Mutating a minibinder against a universal stress protein

A phenylalanine projects from a helix of the target, beside the strand that ends its chain. The target is a nucleotide-binding universal stress protein of the UspA family from Acidaminobacter, possibly a single domain of it, and a 63-residue minibinder is modelled against that helix and strand. All structures and effects here come from computation, and none has been confirmed by experiment.

Target sequence: MRKLLVPIDSNTLPDSLKKLLEDFVAVMDYEVTLIYVTPISRNQVHGDLMAFREENEALFEDLAKNMLSEVEAELKAVGIERIQKVHVMGDPAEEILKFAEAGEFHSIAMNSRGMSAVKRLLIGSVTNKIVHHATIPVIVVK

Starting binder: DLLERLREEFPGMNLYFNEEDKSLEARFDGSPFEFIFRESEEEIIKSVKEIYRAYKKILERRR

Here is the predicted structure of the unmutated complex.
Amino acid sequence: MRKLLVPIDSNTLPDSLKKLLEDFVAVMDYEVTLIYVTPISRNQVHGDLMAFREENEALFEDLAKNMLSEVEAELKAVGIERIQKVHVMGDPAEEILKFAEAGEFHSIAMNSRGMSAVKRLLIGSVTNKIVHHATIPVIVVK
Amino acid sequence: DLLERLREEFPGMNLYFNEEDKSLEARFDGSPFEFIFRESEEEIIKSVKEIYRAYKKILERRR
Repeated sequence: MRKLLVPIDSNTLPDSLKKLLEDFVAVMDYEVTLIYVTPISRNQVHGDLMAFREENEALFEDLAKNMLSEVEAELKAVGIERIQKVHVMGDPAEEILKFAEAGEFHSIAMNSRGMSAVKRLLIGSVTNKIVHHATIPVIVVK
Repeated sequence: DLLERLREEFPGMNLYFNEEDKSLEARFDGSPFEFIFRESEEEIIKSVKEIYRAYKKILERRR
């Protein structure tokens, strides 16, 4: 059984990424881990921002849980049943890379947000950072 | 070198080494996705073999 890390940033997956998962999960025997990162980092502590984070932690957890559950439902609808859900707070690229290394993931699957092959360098900032720093395979869907 | 070995063993893949990123990139013709590897040579060979076999099986299921 192989572990696949799938970062999300909304309550749905892009169609191309969903099709990738539908095709590869059965063939590769993947367990899918959905990860959402609330982009509020303790390392950027400034008085009002840190207090805001602490006062709203339960709200951020609830929002993330709902988002993850909606994506999970989409994947279950196409026959993907082995799904884990993870929420963390921090810098998205840093947290995703850290989690991938700690969890012994086989690969990370991400969407390039519609970048053309000719303009690959204009991919999303989080995807670009993951591609540049990941030590496991990264699957990028256009 | 690693690229030539992979091209010989897996002729259906388009392989490119990105010098700026220090990464190996792989794509099948007509595929909407790209694989990016920054592992050791031994791990890259293993991963490419797995992905090649998986993609061939996916194509067979689409027929």

Each step mutates the baseline, the best design so far, and is compared with it. Mutated residues always belong to the binder, and the partners they touch to the target.

Problem 1. Phe33, in a binder loop, rests against the target's Leu20, Phe24 and Val141. Which word fits the predicted binding of Phe33→Tyr: stronger or weaker?

Solution. Stronger, by a large margin. Tyrosine keeps those nonpolar contacts and also meets Asp23, forming a hydrogen bond. The ring probably suits the greasy patch while the hydroxyl satisfies the carboxylate at its edge. Tyr33 enters the baseline.

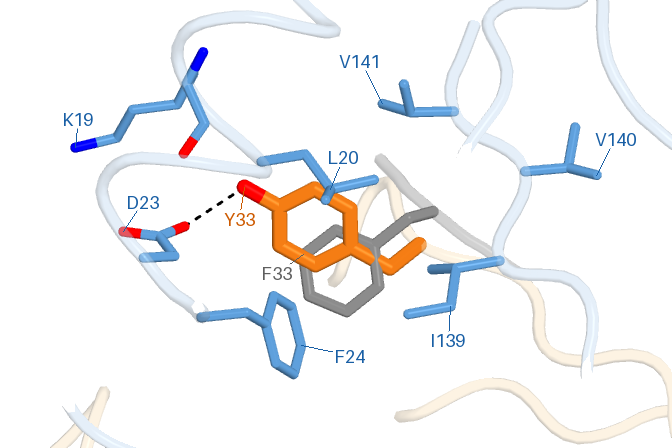
Phe33→Tyr near Leu20, Asp23, Phe24 and Val141, with the old side chain gray, the new one orange and target residues blue. These views use one predicted model apiece and draw its polar contacts as dashes; a bond that most other predictions lack is treated as absent in the text.

Problem 2. Glu34, on the binder's third strand, makes a backbone hydrogen bond with the target's Val140. Would ordering Glu34→Leu be expected to give a better binder?

Solution. No, an equivalent one is predicted. The bond survives, and since it joins main chain to main chain, the side chain seems to matter little. The baseline stands.

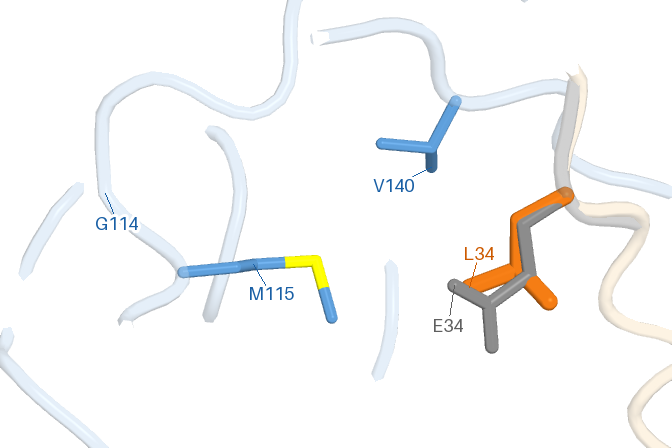
Glu34→Leu with the target's Gly114, Met115 and Val140.

Problem 3. Lys57, on the binder's second helix, lies against Val27. Might Lys57→Asp weaken predicted binding?

Solution. Not weaker, just equivalent. The shorter aspartate only grazes Val27. Tolerance of both lost reach and reversed charge suggests a peripheral position. Lys57 stays.

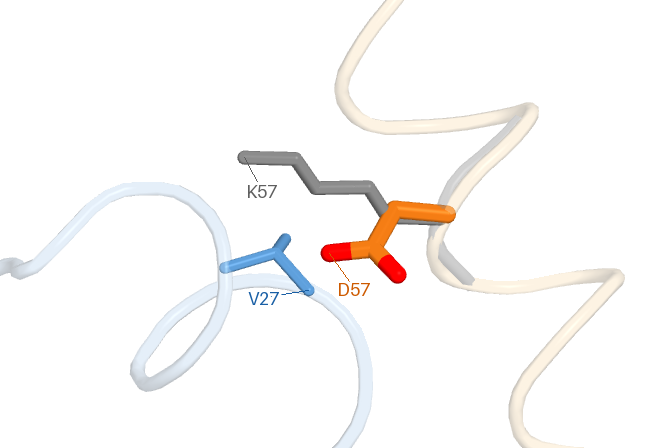
Lys57→Asp beside the target's Val27.

Problem 4. Tyr33 touches Leu20, Phe24 and Val141 and hydrogen-bonds to Asp23. Is Tyr33→Arg predicted to bind more strongly or more weakly?

Solution. Far more weakly. The variant has no reliably modelled binding arrangement, so its contacts cannot be read. Arginine could in principle pair with Asp23, but it likely fits poorly where both aromatic rings found nonpolar neighbours. Tyr33 stays.

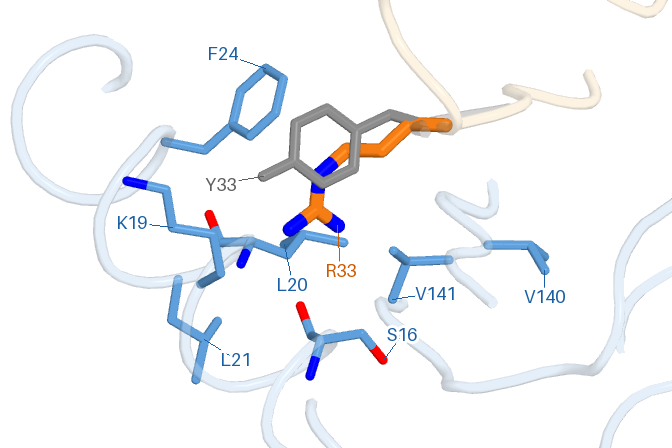
Tyr33→Arg laid onto the earlier design's pose, near the target's Leu20, Phe24 and Val141.

Problem 5. Arg61, near the end of the second helix, leans on Val27. Should an order for Arg61→Leu bring a better binder, going by prediction?

Solution. No, a comparable one. Leucine hardly reaches Val27, so its nonpolar surface apparently finds little to cover. The baseline is unchanged.

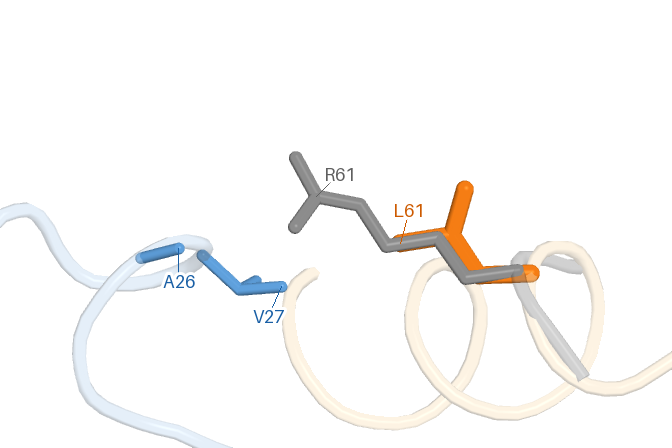
Arg61→Leu with the target's Ala26 and Val27.

Problem 6. In the binder's loops, Asp21 touches and hydrogen-bonds to His132, while Glu39 sits against Pro137. Does Asp21→Ser/Glu39→Met make for a weaker binder in the model?

Solution. Not weaker; predicted binding is stronger, in fact. Ser21 still touches His132 but without the hydrogen bond, and Met39 covers Ile136 as well as Pro137. The binder's Arg38 loses its hydrogen bond to the Val131 backbone. Methionine plausibly suits this nonpolar loop better than a carboxylate does, but neither mutation is tested alone, so the credit cannot be assigned. Both are carried forward.

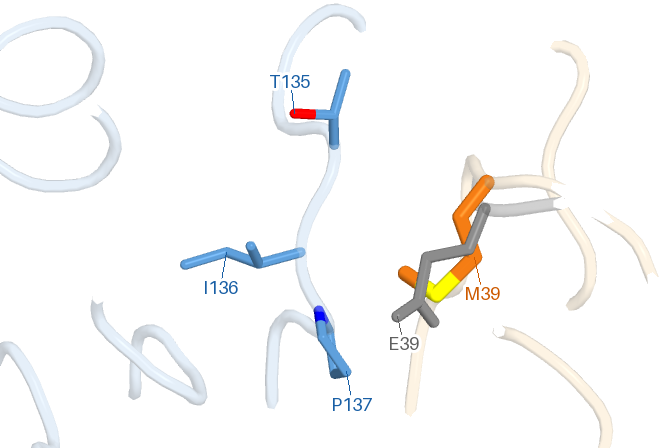
Glu39→Met with the target's Thr135, Ile136 and Pro137.

Problem 7. Ser21 now rests against His132. Choose the word for the predicted binding of Ser21→Thr: stronger or weaker?

Solution. Neither; about equal. Threonine, larger by a methyl group, touches Val131 too, but the added contact appears too minor to matter. Ser21 stays.

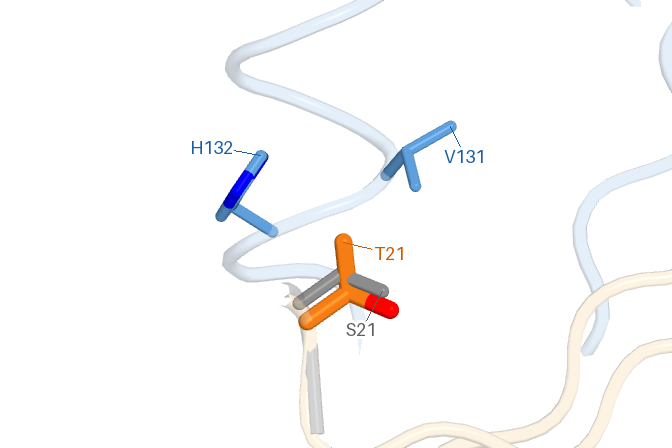
Ser21→Thr near the target's Val131 and His132.

Problem 8. Phe37, on the third strand, lies against Pro137, and Lys57 against Val27. Would ordering Phe37→His/Lys57→Arg yield a better predicted binder?

Solution. No, a far worse one, and no trustworthy complex emerges. Since position 57 accepts aspartate in step 3, suspicion falls on His37, whose smaller, more polar ring may cover proline poorly. The pair does not isolate that cause, however. Neither mutation is kept.

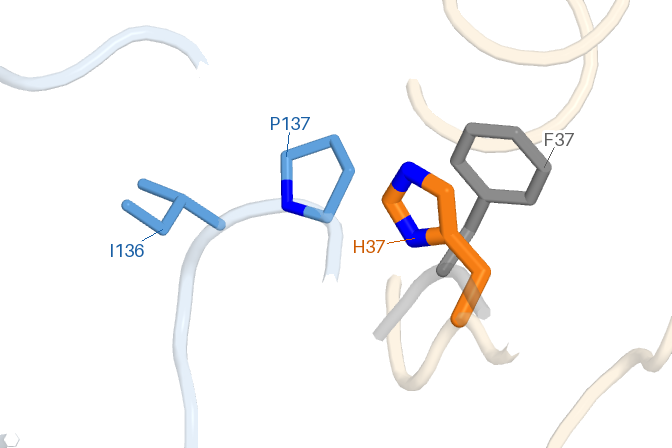
Phe37→His with the target's Ile136 and Pro137.

Problem 9. Phe35, also on the third strand, contacts the target's Phe24 and Ile139. Could you say whether Phe35→Ile weakens predicted binding?

Solution. Yes, greatly. Isoleucine keeps Ile139 but loses Phe24. Elsewhere the binder's Ile51 meets Pro137 and its Arg61 meets Ala26, without making up the loss. Being nonpolar is apparently not enough here: the ring's reach seems necessary to span the target's strand and helix. Phe35 stays.

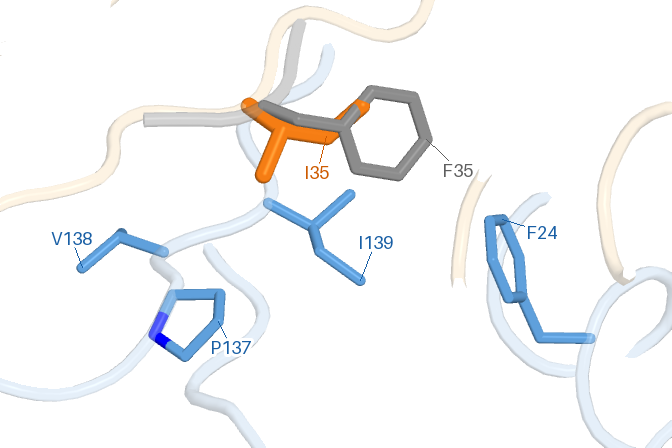
Phe35→Ile near the target's Phe24, Pro137 and Ile139.

Problem 10. Glu34 bonds to Val140 through its backbone, and Ile51, on the second helix, has no consistent target contact. Is the predicted binding of Glu34→Leu/Ile51→Phe stronger or weaker?

Solution. Stronger. Leu34 keeps the backbone bond, while Phe51 reaches Met28, His106, Pro137 and Ile139. Glu34→Leu alone makes little difference in step 2, though on an earlier baseline, so the gain probably comes from the larger ring filling a mostly nonpolar recess. Both mutations join the baseline.

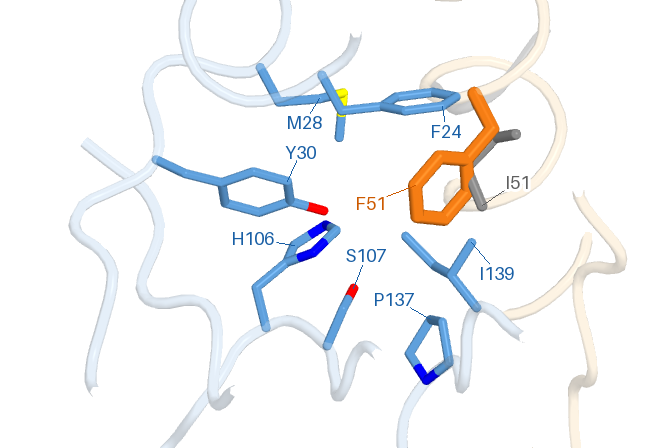
Ile51→Phe among the target's Met28, His106, Pro137 and Ile139.

Problem 11. The binder's Leu24, on its second strand, has no lasting contact with the target. Arg62, on the second helix, forms a salt bridge with Asp23 but lies near the similarly charged Lys19. Would Leu24→Ile/Arg62→Tyr be a better binder to order, as predicted?

Solution. No, an equivalent one. Ile24 likewise stays off the target, and Tyr62 hydrogen-bonds to Lys19 and Asp23. Those bonds and the relief of repulsion may roughly repay the lost salt bridge. The baseline holds.

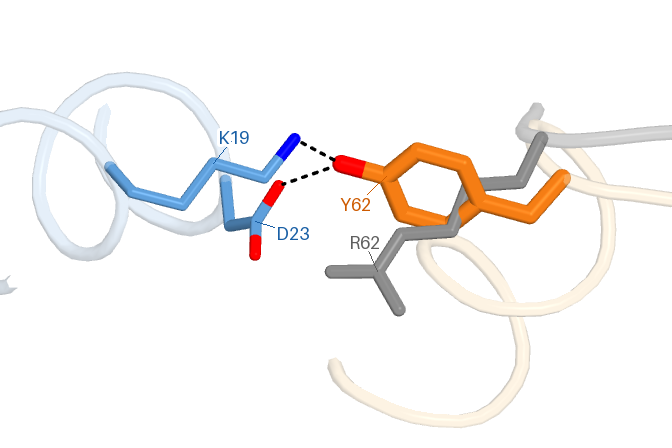
Arg62→Tyr with the target's Lys19 and Asp23.

Problem 12. Glu50, on the second helix, makes a salt bridge with Arg2 and a hydrogen bond with His106. Might Glu50→Gly be a weaker binder by prediction?

Solution. No weaker, just about the same. Glycine gives up both interactions and only brushes Met28. Polar pairs often gain little over contact with water, which may be the case here. Glu50 stays.

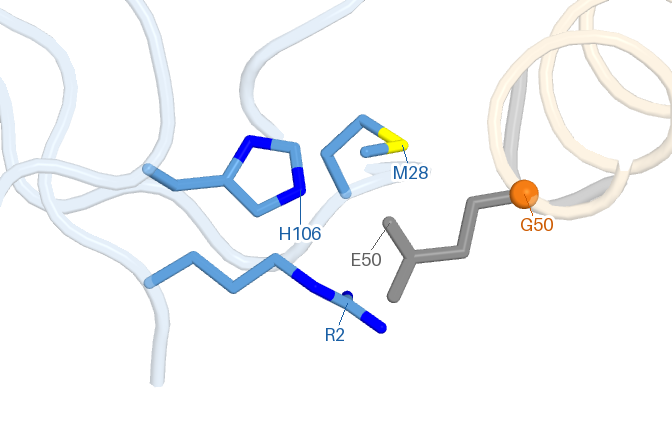
Glu50→Gly near the target's Arg2, Met28 and His106.

Problem 13. Leu34 has its backbone bond to Val140, and Glu50 its links to Arg2 and His106. Which describes the predicted binding of Leu34→Ile/Glu50→Ile: stronger or weaker?

Solution. Neither; they come out about level. Ile34 preserves the backbone bond, and Ile50 trades the polar links for contact with Met28. Both positions again look tolerant, and neither mutation is adopted.

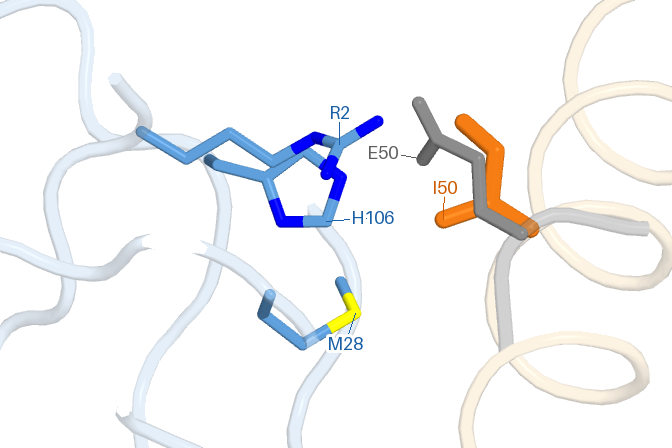
Glu50→Ile with the target's Arg2, Met28 and His106.

Problem 14. Ile58, on the second helix, sits against the target's Asp23, Phe24 and Val27. Would ordering Ile58→Val improve on the baseline's predicted binding?

Solution. No, it is about equivalent. Valine keeps the same partners, and the binder's Tyr55 now touches Phe24. A slightly smaller branched side chain seems sufficient. Ile58 stays.

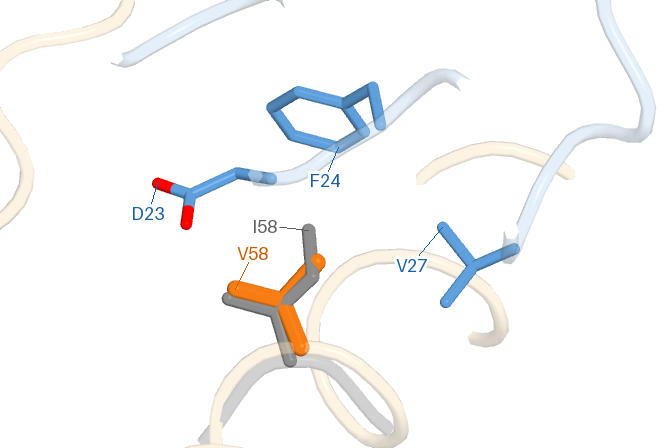
Ile58→Val against the target's Asp23, Phe24 and Val27.

Problem 15. Pro32, in the loop before the third strand, lightly touches Val140, Val141 and Lys142, while Glu50 pairs with Arg2 and His106. Is Pro32→Leu/Glu50→Ile expected to be a weaker binder?

Solution. Yes, much weaker, and the binder shifts on the target. Leu32 contacts Leu20, and Ile50 touches Arg2, Met28 and His106. The binder's Ser31 and Tyr33 gain backbone bonds to Lys142 and Val140 respectively, and its Phe35 meets Val131, but Tyr33 loses Leu20 and all contact with Asp23, hydrogen bond included. Ile50 is tolerated in step 13, so Leu32 is the likelier cause, though it is never tried alone. Proline's rigidity may hold the loop so that Tyr33 sits properly. Neither mutation is kept.

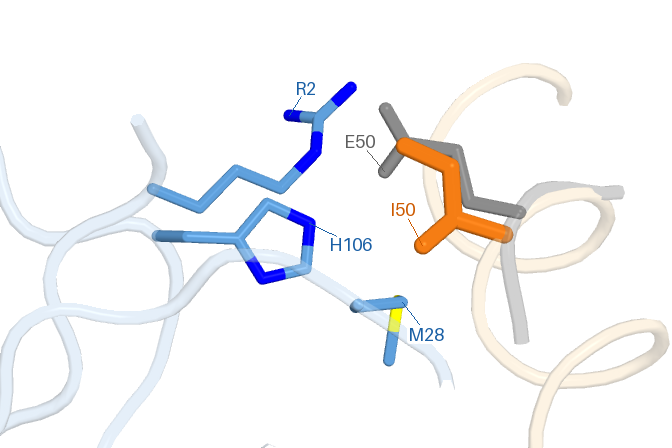
Glu50→Ile in this double mutant, with the target's Arg2, Met28 and His106.

Problem 16. Arg61 only skims Ala26 and Val27 in this baseline. Does Arg61→Glu make predicted binding stronger or weaker?

Solution. Neither; about equal. Glutamate just grazes Val27. With positive, nonpolar and negative side chains faring alike, this position probably lies at the margin of the interface. Arg61 stays.

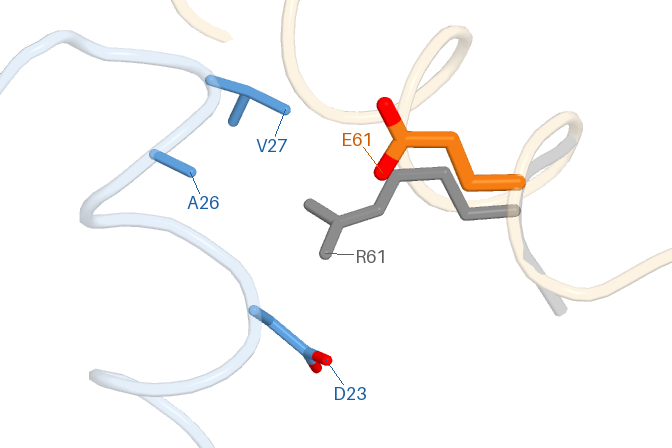
Arg61→Glu near the target's Asp23, Ala26 and Val27.

The best design overall is the baseline from step 10, carrying Asp21→Ser/Phe33→Tyr/Glu34→Leu/Glu39→Met/Ile51→Phe. It is predicted to bind far better than the starting binder, and its interface is modelled with confidence.

Final binder: DLLERLREEFPGMNLYFNEESKSLEARFDGSPYLFIFRMSEEEIIKSVKEFYRAYKKILERRR

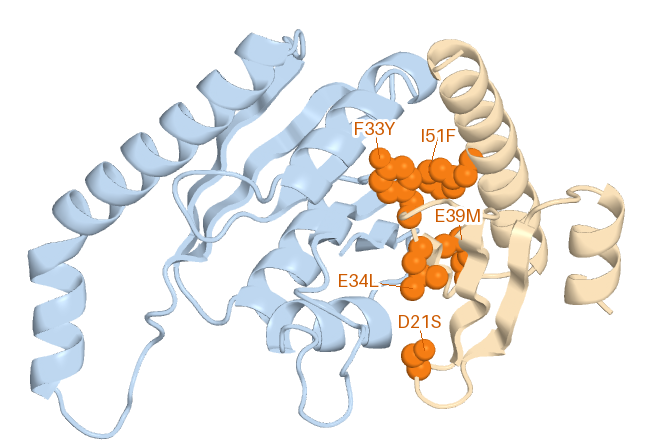
The whole final complex, with the target pale blue, the binder pale orange and the side chains that differ from the start as orange spheres.

For this target, the predictions favor a binder strand paired with the target's last strand, through backbone bonds from positions 34 and 36 to Val140 and Val138, with aromatic rings covering the nonpolar surface alongside. Binder position 33 does best with tyrosine, which lies on Leu20, Phe24 and Val141 and bonds to Asp23. Position 35 wants a ring that spans Phe24 and Ile139. Evidence from paired mutations also favors phenylalanine at 51 near Met28 and Ile139, phenylalanine at 37 against Pro137, and methionine at 39 together with serine at 21. Position 58 can be isoleucine or valine, while 34, 50, 57, 61 and 62 accept quite different side chains.

The predictions argue against arginine at 33 and isoleucine at 35 and, less certainly, against histidine at 37 or replacing Pro32 with leucine. They offer little reward for adjusting charges around the rim of the site.